Amino acid replacements in a nanobody directed at a PemK/MazF family toxin

The target is a type II toxin-antitoxin system PemK/MazF family toxin from Actinomycetes.

Target sequence: MTVTVKRGEIWRACVPYNEDPANGKERFVVVLGASPQGREEDEVVLVAPITSFGDGGRCRNGDVPILNWRNVTGLNKASWIRARRVWGANPNALVGSSPAGSVETGTMDQVLATIAEFF

Starting nanobody (the binder, numbered sequentially): QVQLVESGGGLVQAGGSLRLSCAASGRTFSNQLMAWFRQAPGKEREFVAAVFFGGIATYADSVKGRFTISRDNAKNTVFLQMNSLKPEDTAVYYCAALDLSKPGDLPERERYWGQGTQVTVSS

In silico complex, binder last:
Amino acid sequence: MTVTVKRGEIWRACVPYNEDPANGKERFVVVLGASPQGREEDEVVLVAPITSFGDGGRCRNGDVPILNWRNVTGLNKASWIRARRVWGANPNALVGSSPAGSVETGTMDQVLATIAEFF
Amino acid sequence: QVQLVESGGGLVQAGGSLRLSCAASGRTFSNQLMAWFRQAPGKEREFVAAVFFGGIATYADSVKGRFTISRDNAKNTVFLQMNSLKPEDTAVYYCAALDLSKPGDLPERERYWGQGTQVTVSS
Repeated sequence: MTVTVKRGEIWRACVPYNEDPANGKERFVVVLGASPQGREEDEVVLVAPITSFGDGGRCRNGDVPILNWRNVTGLNKASWIRARRVWGANPNALVGSSPAGSVETGTMDQVLATIAEFF
Repeated sequence: QVQLVESGGGLVQAGGSLRLSCAASGRTFSNQLMAWFRQAPGKEREFVAAVFFGGIATYADSVKGRFTISRDNAKNTVFLQMNSLKPEDTAVYYCAALDLSKPGDLPERERYWGQGTQVTVSS
């Protein structure tokens, strides 16, 4: 079953551990894009993880604030997109059948610009 | 491994157009960020444009509205359409790929570069 996702959507995602891919941790991610036509092994959703200061992390160079975080179900604190941690995830990593919310278009432009800057 | 081969460079008068192509050999690279960079003599290599899978693109301010990046995933090919060319666009243009197939910090990811193609814009 293919999950339909759109740029800017926020999803819960199961992120497998590198050394133990049968296990993982749920995180919020933002969708930057998806492959428009599924291909053999290259069906992917481009995502970046979301974090908050209250989890012992700190804002780093390249983190992009989610200005409308109060409107996103499940974000309880000011939150940032870790644009430097972008990767192509398997669509099956997304949890559920609908997004938790969306970021604003300007936020997505900043994420893309940050990714290009760190190329 | 990935090999990138640029083509389509040449000499063109100001106001003209060129289309660059970048053929990727090896495997399907839907998990790659594809980009064009350029380097003029005596200057640092600078970002021109990038295209993600799904066709989302971003551009340097100096080329917005004049250049268009696109990709054809079935052919593993990336294009740069350059319109309204100016003498300051003269440079060697490099195709590049950034591997997004695994999580990790961007500066630590694998990158692949082509050999470059010369673009010369005469006044």

All structures and binding changes described here are computational predictions, not experimental observations.

Step 1. The binder receives F52->M and T58->E in CDR2 and S101->P in CDR3. F52 packs against target L46, L112 and I115, while T58 and S101 graze target L112 and G88, respectively. The variant is predicted to perform far worse than the parent sequence, here the starting nanobody. No reliable pose emerges. Losing an aromatic ring and adding a charge beside a hydrophobic patch are plausible causes, but neither is isolated.

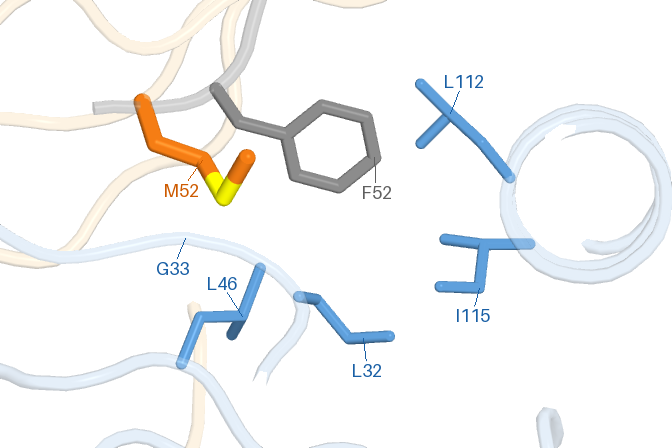
F52->M is shown near target L46, L112 and I115, with the old side chain gray, the new one orange and target residues blue. In every panel, a dashed line is a polar contact in that particular model; the description keeps to bonds found in a majority of the models.

Step 2. The replacements are I56->T in CDR2, where isoleucine brushes target R7, L32, G33 and L112, and D105->P in CDR3, where aspartate forms a salt bridge with target R84. Relative to the parent sequence, the computed outcome is a loss. T56 no longer reaches target L112, and P105 rests against target R85. The missing salt bridge is a likely contributor.

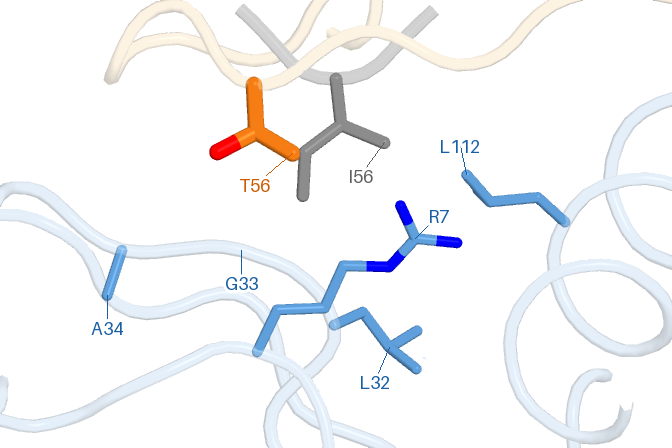
I56->T is shown with target R7, L32, G33, A34 and L112.

Step 3. This step combines S30->V (CDR1), F53->Y (CDR2), G104->Y and R111->F (both CDR3). S30 has no stable contact, F53 packs on target V44 and L46, and G104 skims target R84 to V86. R111 hydrogen-bonds to the target F118 backbone and lies against F119. Modelled binding is about as strong as in the parent sequence. V30 grazes target D42 and V44, Y53 meets S35, E43 and V44, and Y104 reaches N18, while F111 disengages. Gains and losses may cancel.

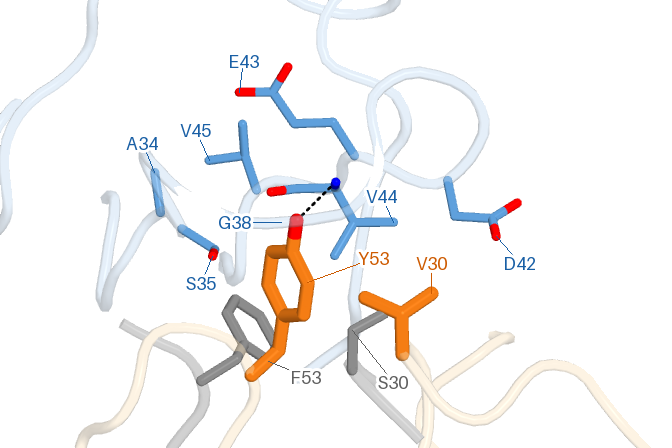
F53->Y and S30->V are shown with target S35, D42, E43 and V44.

Step 4. CDR1 receives S30->G and L33->F, and CDR2 receives F52->Y and G54->Y. S30 is free of steady contacts, L33 packs on target F119, F52 covers target L46, L112 and I115, and G54 lightly touches target A34 and P36. The predicted interaction is essentially undisturbed. Y52 keeps the same partners, suggesting that either ring suits this patch. F33 adds target I115 and A116, and Y54 lies along target A34 to P36, but the extra packing brings no net benefit.

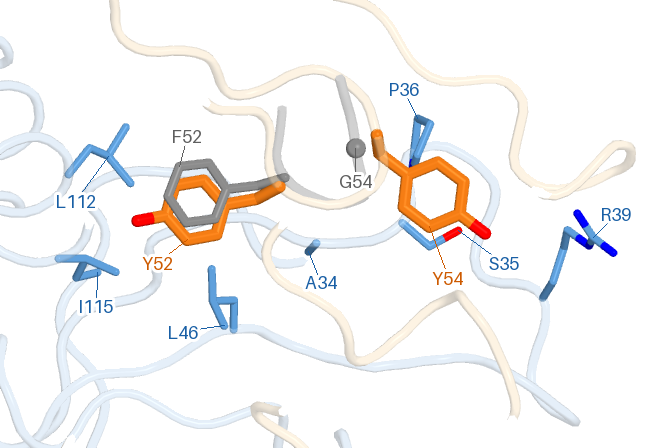
F52->Y and G54->Y are shown with target A34, S35, P36, L46, L112 and I115.

Step 5. The replacements are T28->S, S30->D and N31->D in CDR1, with R111->T in CDR3. Of the CDR1 residues, only N31 reaches the target, faintly, at V44; R111 engages target F118 and F119. Predicted affinity falls. The new CDR1 residues make no steady contact, and T111 packs on target F119 without the hydrogen bond to F118. That bond also disappears in step 3 at no net cost, so repulsion between the new aspartates and nearby target D42 may contribute.

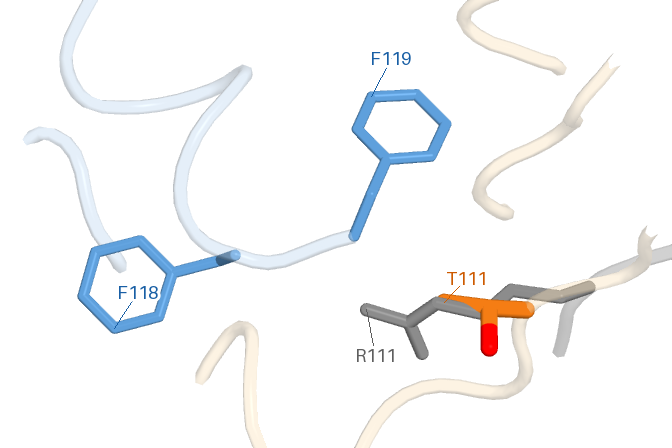
R111->T is shown with target F118 and F119.

Step 6. I56->K is paired with R109->F in CDR3. I56 sits loosely by target R7, L32, G33 and L112, and R109 hydrogen-bonds to the target V86 backbone. In the model, this variant performs worse than the parent sequence. K56 packs against target R7 and L112, bringing like charges together, while F109 touches target V86 but cannot supply the hydrogen bond. Either effect could explain the decline.

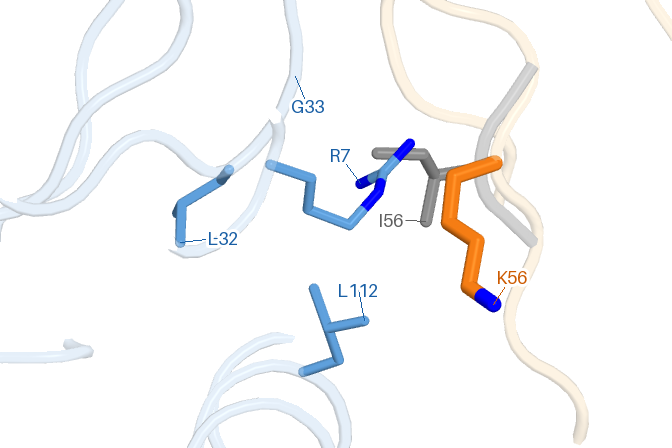
I56->K is shown with target R7, L32, G33 and L112.

Step 7. CDR2 receives F53->P and I56->P. F53 packs on target V44 and L46, whereas I56 makes only glancing contacts, including target G33 and L112. The computed outcome is a gain, and the variant becomes the parent sequence. P53 retains target L46, P56 settles against target G33 and L112, and binder P103 picks up target P16. Proline restricts the backbone, so the pair may hold the loop in a shape that fits this surface.

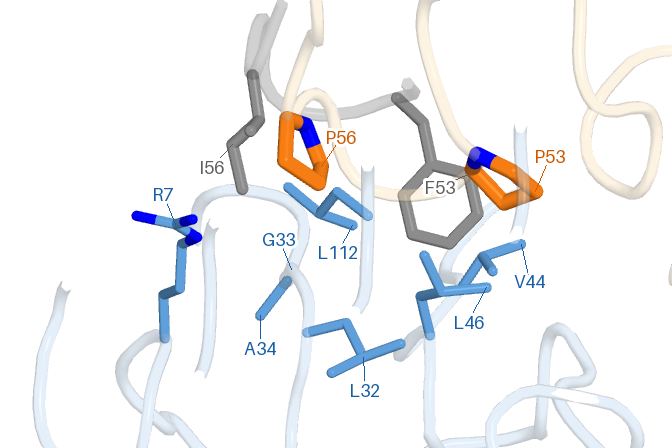
I56->P and F53->P are shown with target G33, V44, L46 and L112.

Step 8. The replacements are N31->F, A57->T (CDR2), L106->I and P107->G (both CDR3). N31 grazes target V44 and G88, and A57 has no stable partner. L106 forms a backbone hydrogen bond with target R84 and packs on R84, V86, I115 and F118; P107 contacts target R84 and F118. Binding is predicted to be stronger than in the parent sequence, and all four are carried forward. F31 packs on target V44 and G88, and T57 brushes L112. I106 keeps the backbone bond and its packing on target R84 and F118, while G107 scarcely touches R84. Since both CDR3 positions shed contacts, the new ring at 31 is a plausible, though unisolated, source of the gain.

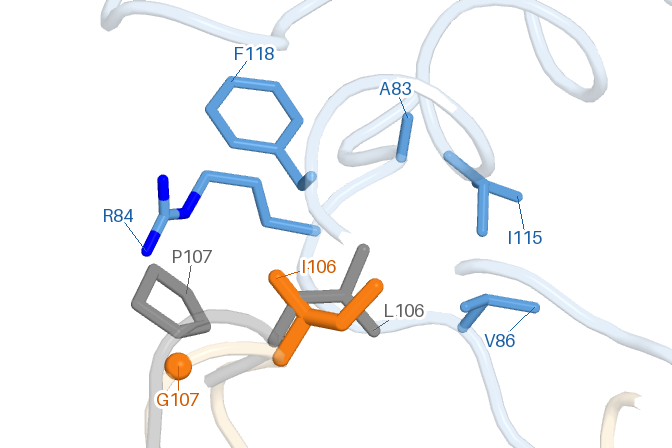
L106->I and P107->G are shown with target R84, V86, I115 and F118.

Step 9. This step combines F31->Y with P103->R and R109->I in CDR3. F31 lies on target V44 and G88, P103 on target P16 and W87, and R109 bonds to the target V86 backbone. The modelled interaction is largely unchanged. Y31 preserves its contacts. R103 packs on target V15, P16 and W87 and hydrogen-bonds to N18 and the P16 backbone, perhaps compensating for I109, which loses hold of the target.

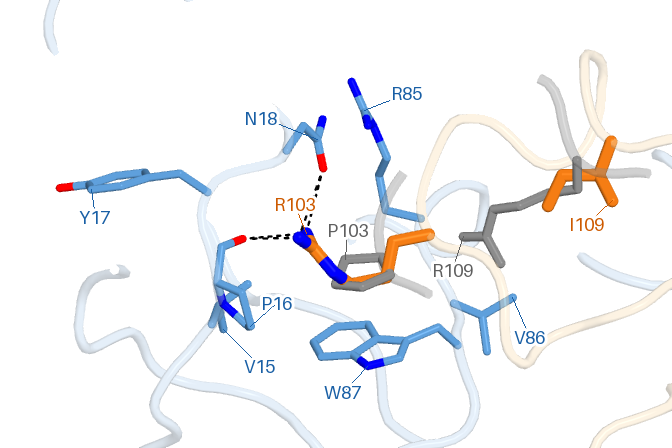
P103->R and R109->I are shown with target V15, P16, N18, V86 and W87.

Step 10. The binder receives S30->R, L33->A and, in CDR3, K102->Y. S30 and K102 lightly touch target V44 and W87, respectively, and L33 packs on target F119. Predicted affinity rises, making this the new parent sequence. R30 packs on target D42 and V44, A33 still meets F119, and Y102 skims N18, V86 and W87. Binder R109 gains a hydrogen bond to the target R84 backbone, although binder W113 leaves F119. A positive charge beside acidic target D42 may help, in keeping with the decline seen with aspartates in step 5.

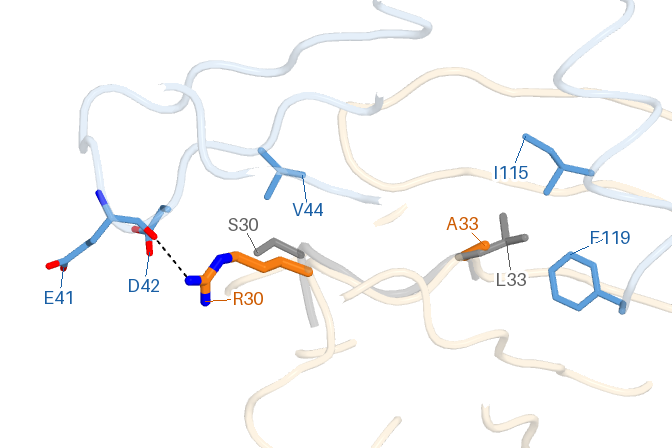
S30->R and L33->A are shown with target E41, D42, V44 and F119.

Step 11. The replacements are F31->Q, T58->V, A97->Y (CDR3) and R109->N. F31 packs on target V44 and G88, T58 rests on L112, A97 grazes F119, and R109 bonds to the R84 and V86 backbones. The variant is predicted to perform worse than the parent sequence. Q31 hydrogen-bonds to the target G88 backbone, V58 adds target A116, and binder R30 forms a salt bridge with target D42. Y97 and N109, however, make no steady contact. Losing the ring at 31 and the arginine's bonds probably outweighs the additions.

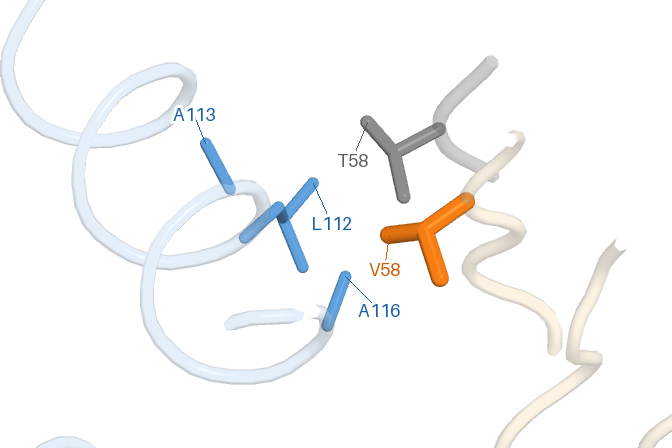
T58->V is shown with target L112, A113 and A116.

Step 12. G54->F is paired with R109->M. G54 lies lightly against target G33 to S35 and V44, and R109 bonds to the target backbone at R84 and V86. The computed outcome is a large loss. F54 packs on target G33, A34, E43 and V44, while M109 merely brushes V86. The lost hydrogen bonds may matter, as may replacing glycine in a loop now holding two prolines. Bulk alone is an incomplete explanation, since the step 4 variant tolerates Y54.

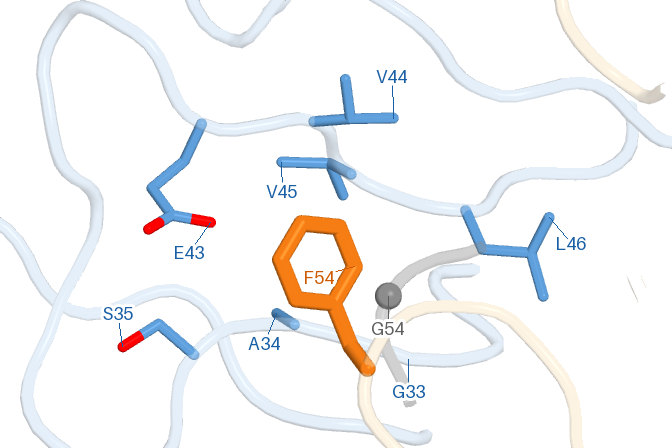
G54->F is shown with target G33, A34, E43 and V44.

Step 13. The binder receives T57->F and G104->Y. T57 grazes target L112, and G104 grazes target N18, R84 and R85. Modelled binding is about as strong as in the parent sequence. Both rings keep the same faint contacts, suggesting that these positions have room to spare. Binder L98 gains target F118 and binder Y102 gains target P16 and P21, without evident benefit.

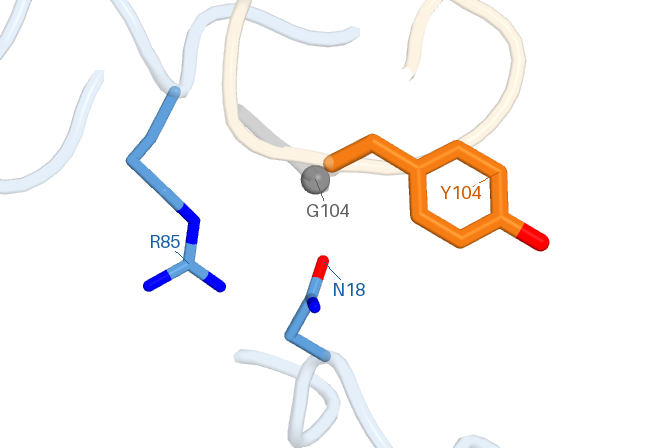
G104->Y is shown with target N18 and R85.

Step 14. CDR2 receives P53->F and P56->Q. P53 packs on target L46, and P56 on target G33 and L112. The predicted interaction is severely undermined. F53 spreads over target V44 to L46 and G88, and Q56 touches L32, G33 and L112, while binder R30 and L100 lose their packing on target V44 and V86, respectively. The broader CDR2 contacts do not account for the loss, which, together with step 7, suggests that the prolines act through loop shape.

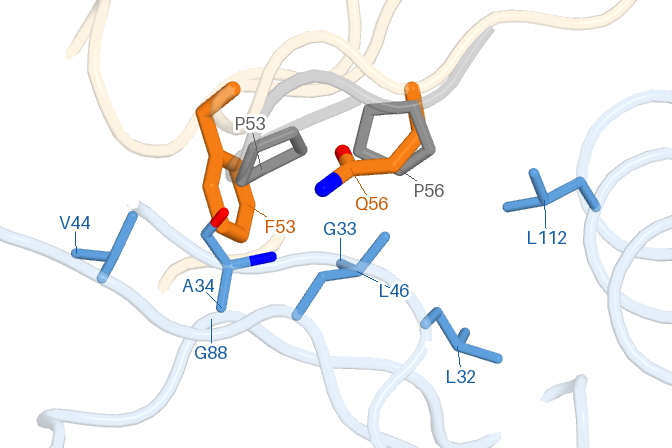
P56->Q and P53->F are shown with target L32, G33, V44, L46, G88 and L112.

Step 15. The replacements are G55->L and P56->A in CDR2, with A97->T and L98->D in CDR3. G55 has no stable contact, and P56 packs on target G33 and L112. A97 grazes target F119, and L98 packs against it. Predicted affinity falls sharply, and no dependable pose is obtained. A carboxylate beside the target F119 ring would be costly to bury, and CDR2 may also lose its shape; the effects cannot be separated.

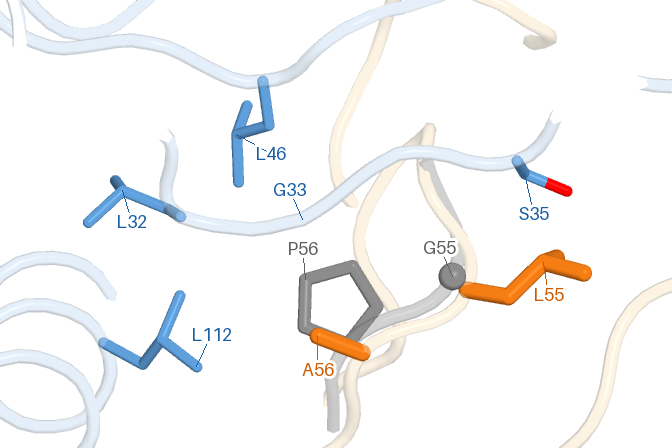
P56->A and G55->L, laid onto the parent sequence's pose, are shown with target L32, G33, S35, L46 and L112.

Step 16. This step combines A33->G, G54->N and T57->V. Binder A33 packs on target F119, G54 skims target G33 to S35 and V44, and T57 brushes target L112. The variant is predicted to perform worse than the parent sequence. Binder G33 makes only faint contact with target F119, and V57 still grazes L112. N54 packs on target G33 and A34 and hydrogen-bonds to the V44 backbone. Thinner packing on F119, or strain in CDR2, may outweigh that new bond.

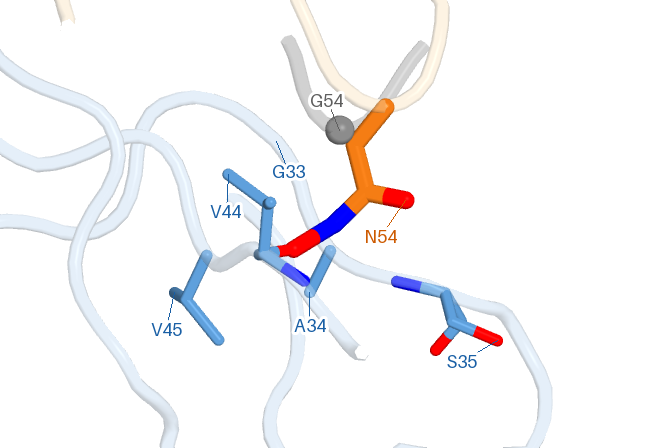
G54->N is shown with target G33, A34, S35 and V44.

The best design overall is that of step 10, which accumulates the replacements from steps 7, 8 and 10. It is predicted to bind far better than the starting nanobody, with a confidently modelled interface.

Final sequence: QVQLVESGGGLVQAGGSLRLSCAASGRTFRFQAMAWFRQAPGKEREFVAAVFPGGPTTYADSVKGRFTISRDNAKNTVFLQMNSLKPEDTAVYYCAALDLSYPGDIGERERYWGQGTQVTVSS

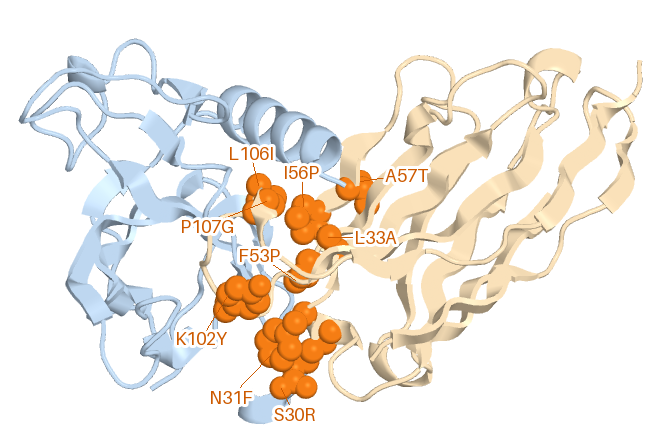
The whole final complex is shown with the target pale blue, the binder pale orange and side chains that differ from the start as orange spheres.

The predictions favor a binder that covers two hydrophobic sites and secures the target backbone nearby. Target F119 is surrounded by nonpolar binder residues A33, A35, F37, A96 and L98, with F47 on target A116. Target L46, L112 and I115 take an aromatic ring at binder position 52, supported by P53, P56 and T58. In CDR3, L100 and I106 form backbone bonds with target G88 and R84, D105 pairs with target R84, and R109 and R111 bond to the backbone at target R84, V86 and F118. In CDR1, the favored residues are an aromatic at 31, over target V44 and G88, and arginine at 30, beside target D42. Binder positions 57 and 104 appear permissive.

The predictions disfavor variants that remove the CDR2 prolines or the D105 salt bridge, or that place acidic side chains near target D42, L112 or F119. Replacing R109, or G54 once the prolines are present, never accompanies a gain. Because every step changes several residues, these preferences are inferences, and additional contacts alone do not reliably improve predicted binding.